# Side-chain substitutions in a minibinder against a head-tail adaptor protein

## The starting design

The target is a head-tail adaptor protein from Alphaproteobacteria, and the sequence used may represent only one domain of it. The binder is a helical miniprotein of 93 residues.

Target sequence: MSFPEVRARLDDAVFRRFGEDATYVSRFGQTIENVRVIRKEPDEEPRFGDSRVIMSTCRLRVRRSQVRDIGENDRFILIEDGAEIEILVTGDPMLNARRTIWTTGAERVDVSR

Starting binder sequence: SAVEKLKAALEEAYEDDSPESAERVKDALFEVIASHSKEELIRVLTEILEELKEKYGVSDEILLALSAGADPANASVVEIFAAAINDILEQLQ

Co-folded model of the target and the binder:
């Protein structure tokens, strides 16, 4: 058994089990369908003044094998609760130490406007 | 349970560091991933990783090196799978 092969299979299992289906749309209009993304929402929403502010920010993870290059103003389109939502890449995309998984800051865009 | 299988397999691998013990840890880890929610998996794997550090002496230095792609040839089965567990936790958090 090769450890790199085991790691690759574990990554696939994690994204298959816990990912969400999305369509990637680059800032130049290129699309990639059936991309698996893992979202991490904030555990606790920051307070602003006397009320809680509902944050639209999140962190996205996506395998480099599915999206080779990711940049600011790229988008991911997902279905959430039967409705289409859009996630805008806003942070600095960074690869993990093995250079196989992108992590980036992102913002949910309210498409109902 | 799948968690008890994984803990037992890790203990066996610590006592008998072999390709066969590595295979059993691998199979148990896949079963744990398949049988838990995201939140449960984070909790269980965090507990197991802490146990590997405390009970089996897995250092943070070896975890960082293995996660950065260091050659596993000089790492124990327990260290290899501690790094894999740490990587999974990083992906989910």
């Amino acid at each position: 058994m090769s450890f790199p092969e085991v790691r690759a299979r574990l990554d696939d299992a994690v994204f298959r089990r816990f990912g969400e289906d999305a369509t990637y749309v680059s800032r130049f209009g290129q699309t990639i369908e059936n991309v698996r993304v893992i979202r991490k929402e904030p555990d606790e929403e920051p307070r602003f003044g006397d009320s809680r502010v509902i944050m639209s920010t999140c962190r996205l993870r996506v395998r480099r094998s599915q999206v080779r290059d990711i940049g600011e103003n790229d988008r991911f389109i997902l279905i959430e609760d039967g409705a289409e939502i859009e996630i805008l890449v806003t942070g600095d995309p960074m690869l993990n130490a093995r250079r196989t998984i992108w992590t980036t800051g992102a913002e949910r865009v309210d498409v109902s406007r | 349970s799948a968690v008890e299988k994984l803990k037992a397999a890790l203990e066996e691998a610590y006592e008998d560091d072999s390709p066969e013990s590595a295979e059993r840890v691998k199979d148990a880890l896949f079963e744990v991933i398949a049988s838990h929610s995201k939140e449960e998996l984070i909790r269980v794997l965090t507990e197991i990783l802490e146990e590997l550090k405390e009970k089996y002496g897995v250092s943070d230095e070896i975890l960082l090196a293995l996660s950065a792609g260091a050659d596993p040839a000089n790492a124990s089965v327990v260290e290899i799978f501690a790094a894999a567990i740490n990587d999974i936790l990083e992906q989910l958090q």

All structures and effects described here are predictions from computer models, and none has been checked by experiment.

The binder sits mainly against a helical stretch of the target running from Phe3 to Phe18. From the binder's helix 2, Lys26, Leu29 and Phe30 meet target Val6, Arg9, Leu10 and Ala13, while nearby backbone groups hydrogen-bond to target Arg17. From helix 3, Lys38 and Leu41 rest against target Phe18. Helix 5 runs alongside target Phe3, Val6, Asp11 and Val14, and its Asp87 forms salt bridges with target Arg7 and Arg98.

Each mutant is made from, and compared with, the best design so far, called the incumbent. Substitutions always refer to binder residues.

## Leu29 to Glu

For the Leu29 to Glu mutant, the predicted binding affinity declines sharply. Leu29, in helix 2, lies against target Leu10, whereas the mutant cannot be placed on the target with confidence. A likely reason is the cost of stripping water from a carboxylate and setting it beside a hydrocarbon side chain. The starting design remains the incumbent.

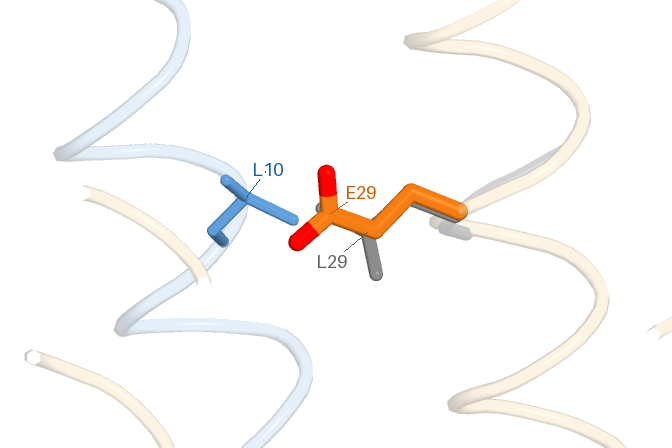
Leu29 to Glu near target Leu10, with the mutant overlaid on the earlier pose; in all close-ups the old side chain is gray, the new one orange and target residues blue. Dashes in these pictures mark polar contacts in a single prediction; the text follows the consensus of the predictions, so the two can differ.

## Phe81 to Ile

If we introduce Phe81 to Ile, the model shows much looser binding. The helix 5 phenylalanine contacts target Val6, but isoleucine makes no consistent contact with the target. Binder Ala84 also loses touch with target Phe3. Both side chains at position 81 are hydrophobic, so the ring's reach and shape probably matter. Phe81 is kept.

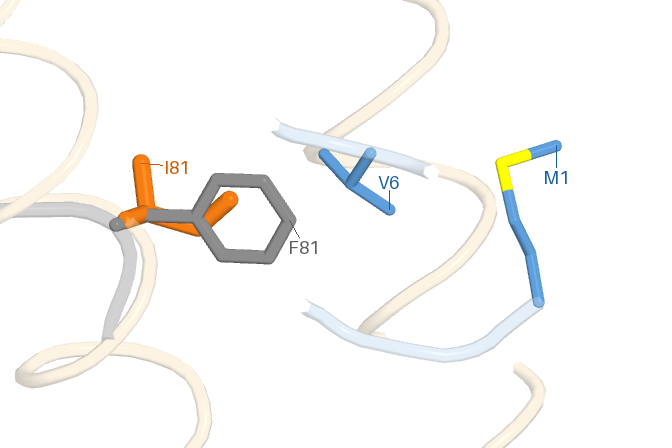
Phe81 to Ile, with target Met1 and Val6.

## Ile33 to Thr

Once Ile33 is changed to Thr, the modelled interaction with the target is severely undermined. Ile33, in helix 2, hydrogen-bonds to target Arg17 through its backbone. The mutant adopts a different pose, in which Thr33 only grazes target Phe3. Threonine could make the same backbone bond, so the smaller, more polar side chain may instead weaken the hydrophobic surface that supports the original pose. Ile33 stays.

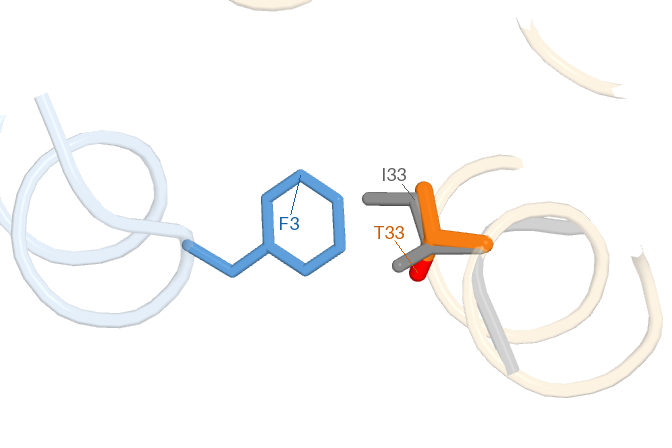
Ile33 to Thr near target Phe3, with the old binder overlaid on the new pose.

## Gln91 to Leu

Following the Gln91 to Leu substitution, the binder is predicted to bind the target more tightly. Gln91, in helix 5, hydrogen-bonds to target Asp11, contacts Ile101 and bonds through its backbone to Arg61. Leucine gives up those hydrogen bonds and nestles among target Asp11, Val14, Phe15 and Ile101. Elsewhere, binder Ile33 gains contact with target Val14, while Ala84 loses Phe3.

The pocket is largely nonpolar, and filling it with hydrocarbon appears to be worth more than the polar bonds surrendered. This mutant becomes the incumbent.

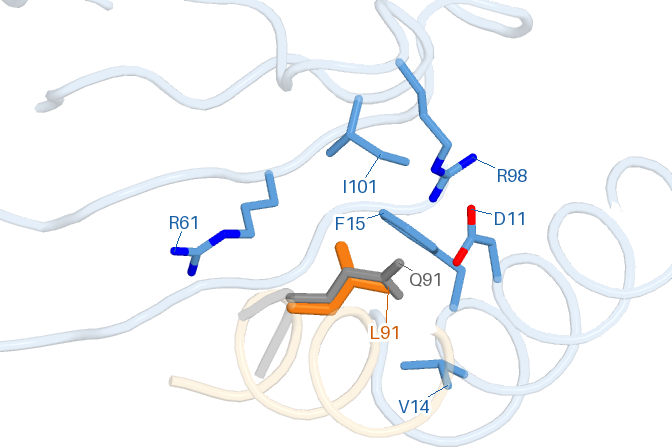
Gln91 to Leu, with target Asp11, Val14, Phe15, Arg61, Arg98 and Ile101.

## Lys26 to Gln

When Lys26 to Gln is introduced, the predicted complex is far weaker. Lys26, in helix 2, leans on target Val6, and with glutamine no reliable binding arrangement emerges. Lysine's long aliphatic stem can serve as a hydrophobic surface, which glutamine may not match, though this contact alone hardly explains so large a loss. Lys26 is retained.

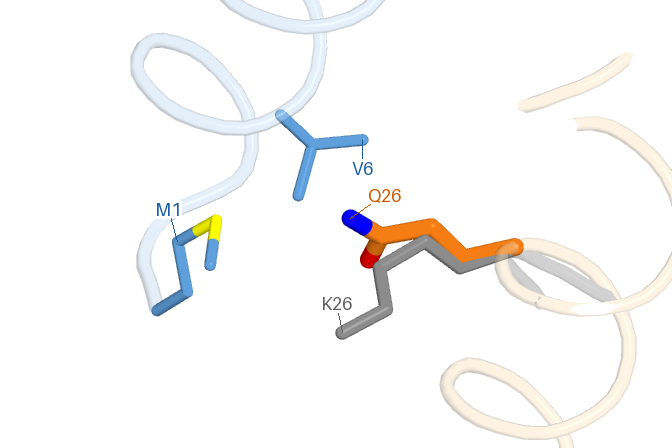
Lys26 to Gln near target Met1 and Val6, with the mutant overlaid on the earlier pose.

## Leu41 to Glu

For the Leu41 to Glu mutant, the computed affinity falls steeply. Both side chains reach from helix 3 to target Phe18, and binder Gln93 even gains a backbone hydrogen bond to target Arg59. Contact is not necessarily favorable, however: a charged group is probably a poor replacement for leucine against an aromatic ring. The incumbent stands.

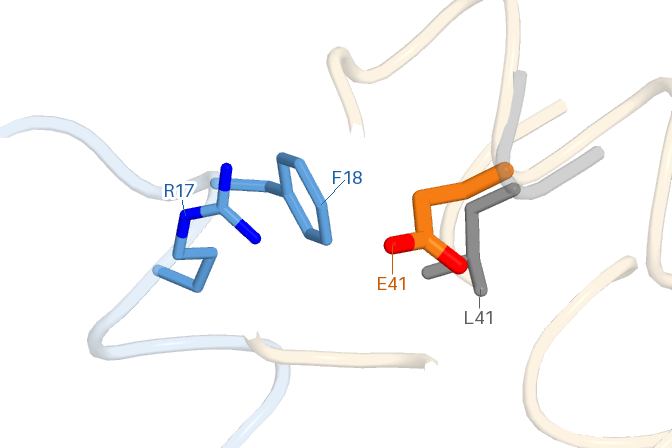
Leu41 to Glu, with target Arg17 and Phe18.

## Ala83 to Tyr

If we introduce Ala83 to Tyr, we see essentially steady binding in the model. The helix 5 alanine only brushes target Arg7, whereas tyrosine lies against it. Binder Ala84 and Asp87 also settle against Arg7, and Leu91 against target Arg61, but Leu92 loses target Val14. The gains and the loss may offset each other, and the substitution is not carried forward.

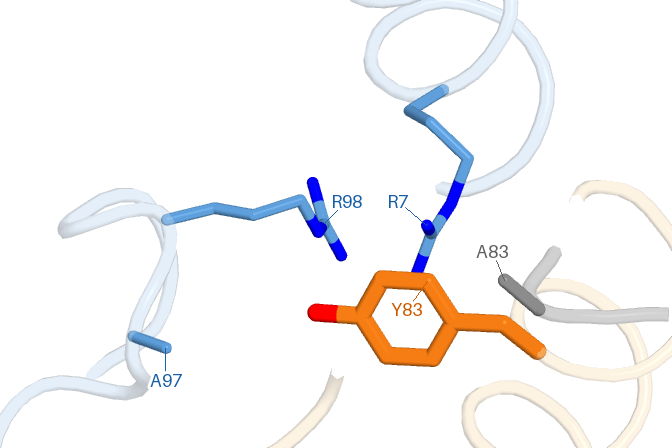
Ala83 to Tyr, with target Arg7, Ala97 and Arg98.

## Ala84 to Leu

Once Ala84 is changed to Leu, the predicted interaction is strengthened. Alanine at this helix 5 position scarcely reaches target Arg7 and Leu10. Leucine fits against both, and against target Phe3 as well. Binder Leu66 gains contact with Phe3 and a backbone hydrogen bond to Arg7, and Lys38 bonds to the backbone of target Arg39. In exchange, binder Ile33 loses target Ala13 and Val14, and Phe81 loses Val6.

Leucine plausibly fills a hydrophobic gap that a methyl group leaves open, and it suits a helix well. The new incumbent carries both Leu84 and Leu91.

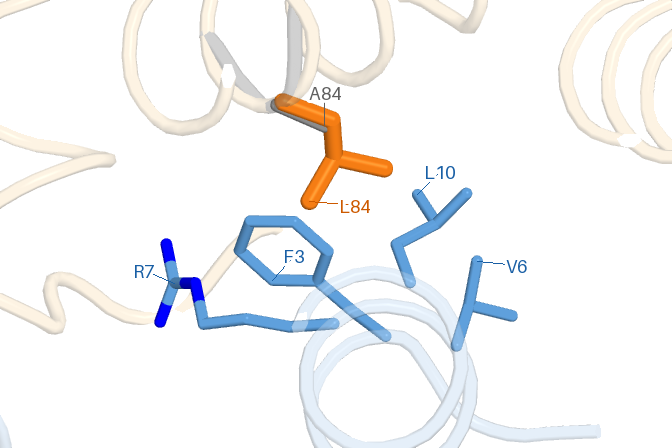
Ala84 to Leu, with target Phe3, Val6, Arg7 and Leu10.

## Ser67 to Lys

Following the Ser67 to Lys substitution, the binder is expected to hold the target less tightly. The backbone hydrogen bond from this helix 4 position to target Arg98 survives, but binder Ile88 loses contact with target Leu10. Bringing a positive charge toward target Arg7 and Arg98 may also cause repulsion. Ser67 is kept.

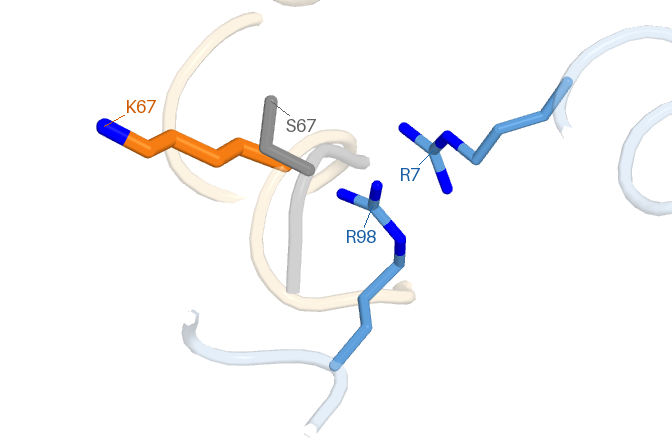
Ser67 to Lys, with target Arg7 and Arg98.

## Lys38 to Ser

When Lys38 to Ser is introduced, the modelled complex is about as tight as before. Serine keeps the helix 3 contact with target Phe18 but lacks lysine's hydrogen bond to the backbone of target Arg39. Meanwhile, binder Ile33 regains target Val14. The lysine's bond thus seems dispensable, but with no gain the incumbent is unchanged.

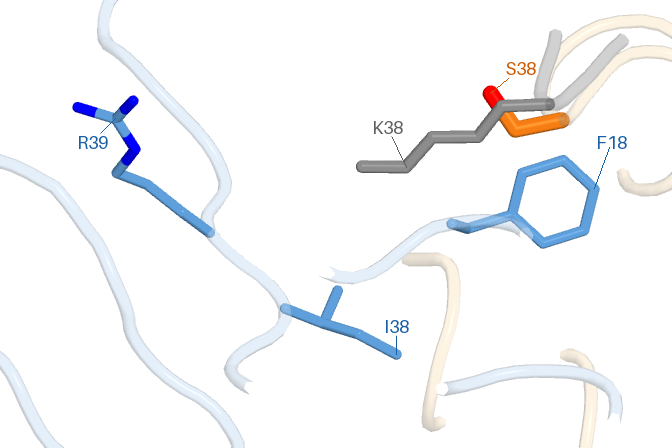
Lys38 to Ser, with target Phe18, Ile38 and Arg39.

## Ile88 to Val

For the Ile88 to Val mutant, the predicted affinity holds steady. Either side chain reaches from helix 5 to target Leu10 and Val14, and in the mutant binder Ile33 also meets Leu10. Valine preserves the branched, nonpolar character, which apparently suffices here. Ile88 remains.

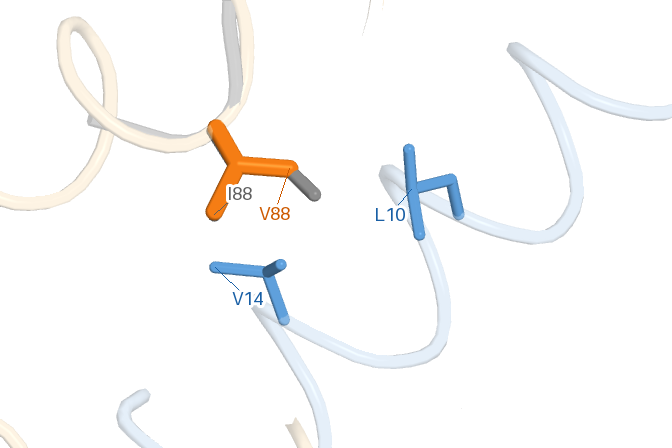
Ile88 to Val, with target Leu10 and Val14.

## Leu91 to Pro

If we introduce Leu91 to Pro, the prediction is much looser binding. Leucine occupies the pocket formed by target Asp11, Val14, Phe15 and Ile101, whereas the proline mutant has no dependable placement. Proline has less reach and lacks the backbone amide hydrogen that a helix uses, so it probably both vacates the pocket and distorts the end of helix 5. Leu91 is retained.

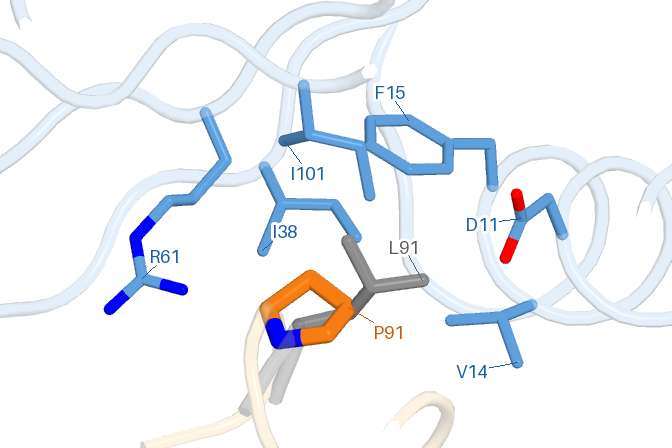
Leu91 to Pro, with target Asp11, Val14, Phe15, Ile38, Arg61 and Ile101.

## Phe30 to Leu

Once Phe30 is changed to Leu, the computed interaction is preserved at about the incumbent's level. The helix 2 ring covers target Arg9, Leu10 and Ala13, while leucine keeps only Arg9 and Leu10. Binder Ile33 picks up target Ala13 and Val14, and Phe81 regains Val6, although Ile88 loses Leu10 and Leu91 loses Asp11. Neighbors seem able to compensate for a smaller hydrophobic residue. The substitution is not adopted.

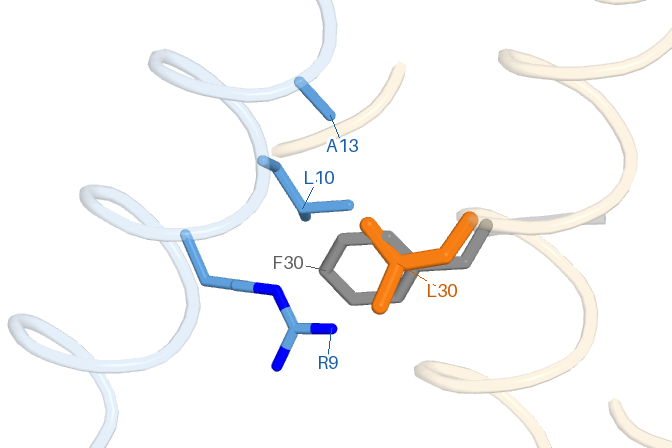
Phe30 to Leu, with target Arg9, Leu10 and Ala13.

## Phe30 to Tyr

Following the Phe30 to Tyr substitution, the binder is predicted to bind less tightly. Tyrosine still covers target Arg9, Leu10 and Ala13. Binder Lys26 is no longer close to the like-charged Arg9, but Ile88 loses target Leu10. The leucine mutant loses that contact too without a net penalty, so the added hydroxyl, through its polarity or bulk, is the more likely cause. Phe30 stays.

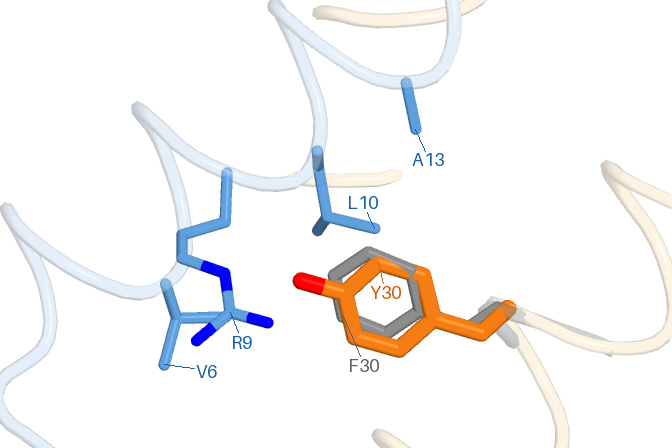
Phe30 to Tyr, with target Val6, Arg9, Leu10 and Ala13.

## Leu91 to Phe

When Leu91 to Phe is introduced, the modelled complex is far weaker. Leucine's fit among target Asp11, Val14, Phe15 and Ile101 gives way to an uncertain binding arrangement. Phenylalanine is also hydrophobic, so its large, rigid ring is probably too much for the pocket. The incumbent keeps Leu91.

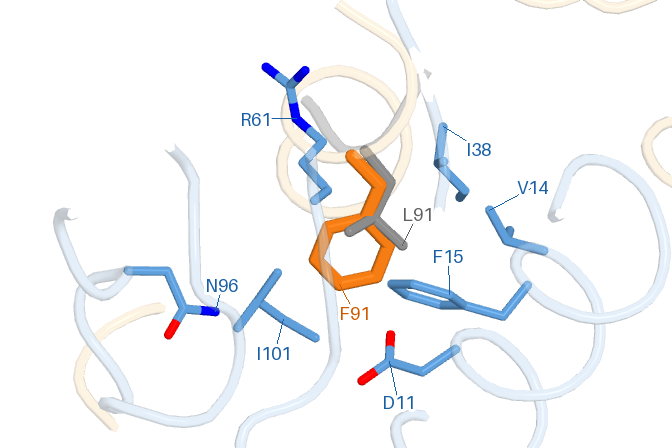
Leu91 to Phe, with target Asp11, Val14, Phe15, Ile38, Arg61, Asn96 and Ile101.

## Ala34 to Asp

For the Ala34 to Asp mutant, the expected affinity is essentially unchanged. Both residues hydrogen-bond from the backbone of helix 2 to target Arg17. Aspartate might seem a natural partner for arginine, but no salt bridge appears, which may be why it adds nothing. Ala34 is kept.

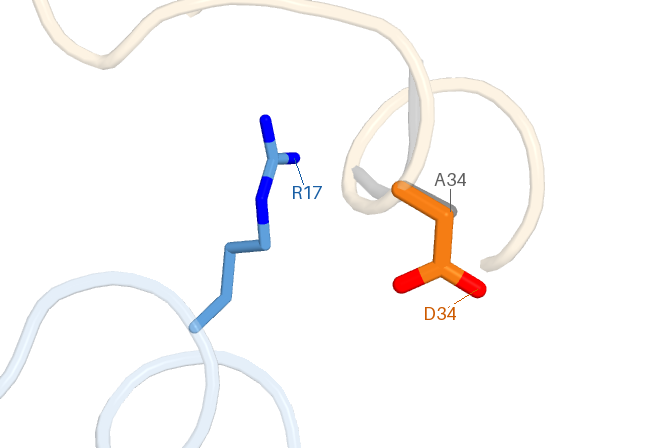
Ala34 to Asp, with target Arg17.

## The final design

The best design combines Gln91 to Leu with Ala84 to Leu. Its interface is modelled with confidence, and it is predicted to bind far better than the starting design.

Final binder sequence: SAVEKLKAALEEAYEDDSPESAERVKDALFEVIASHSKEELIRVLTEILEELKEKYGVSDEILLALSAGADPANASVVEIFAALINDILELLQ

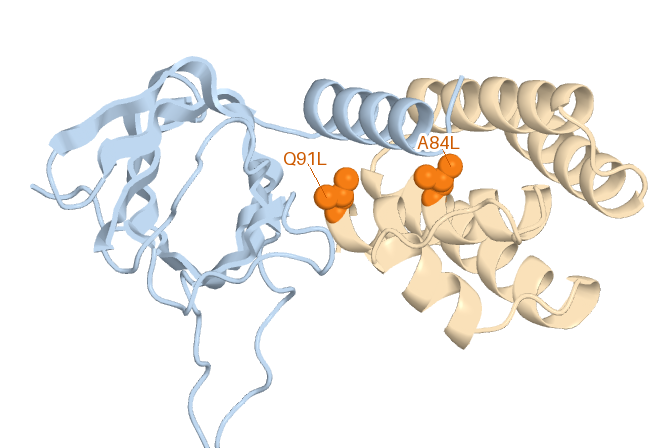
The final complex, with the target in pale blue, the binder in pale orange and the side chains that differ from the start as orange spheres.

## What this target wants from a binder

The predictions favor well-fitted nonpolar side chains along the target's helical face. At binder position 84, leucine spans target Phe3, Arg7 and Leu10. At position 91, leucine suits the pocket bounded by target Val14, Phe15 and Ile101 better than glutamine, and far better than proline or phenylalanine.

The models also favor keeping binder Leu29 against target Leu10, Leu41 against Phe18 and Lys26 against Val6, together with Ile33 and Phe81. Position 30 accepts phenylalanine or leucine, and position 88 accepts isoleucine or valine. Around this core, binder Asp87 pairs with target Arg7 and Arg98, though it is never varied, and backbone groups engage several target arginines. The substitutions tried at positions 34, 38 and 83 make little predicted difference.

The changes to avoid, according to the predictions, are glutamate at 29 or 41, glutamine at 26, threonine at 33, tyrosine at 30, isoleucine at 81, lysine at 67 near the target's arginines, and proline or phenylalanine at 91.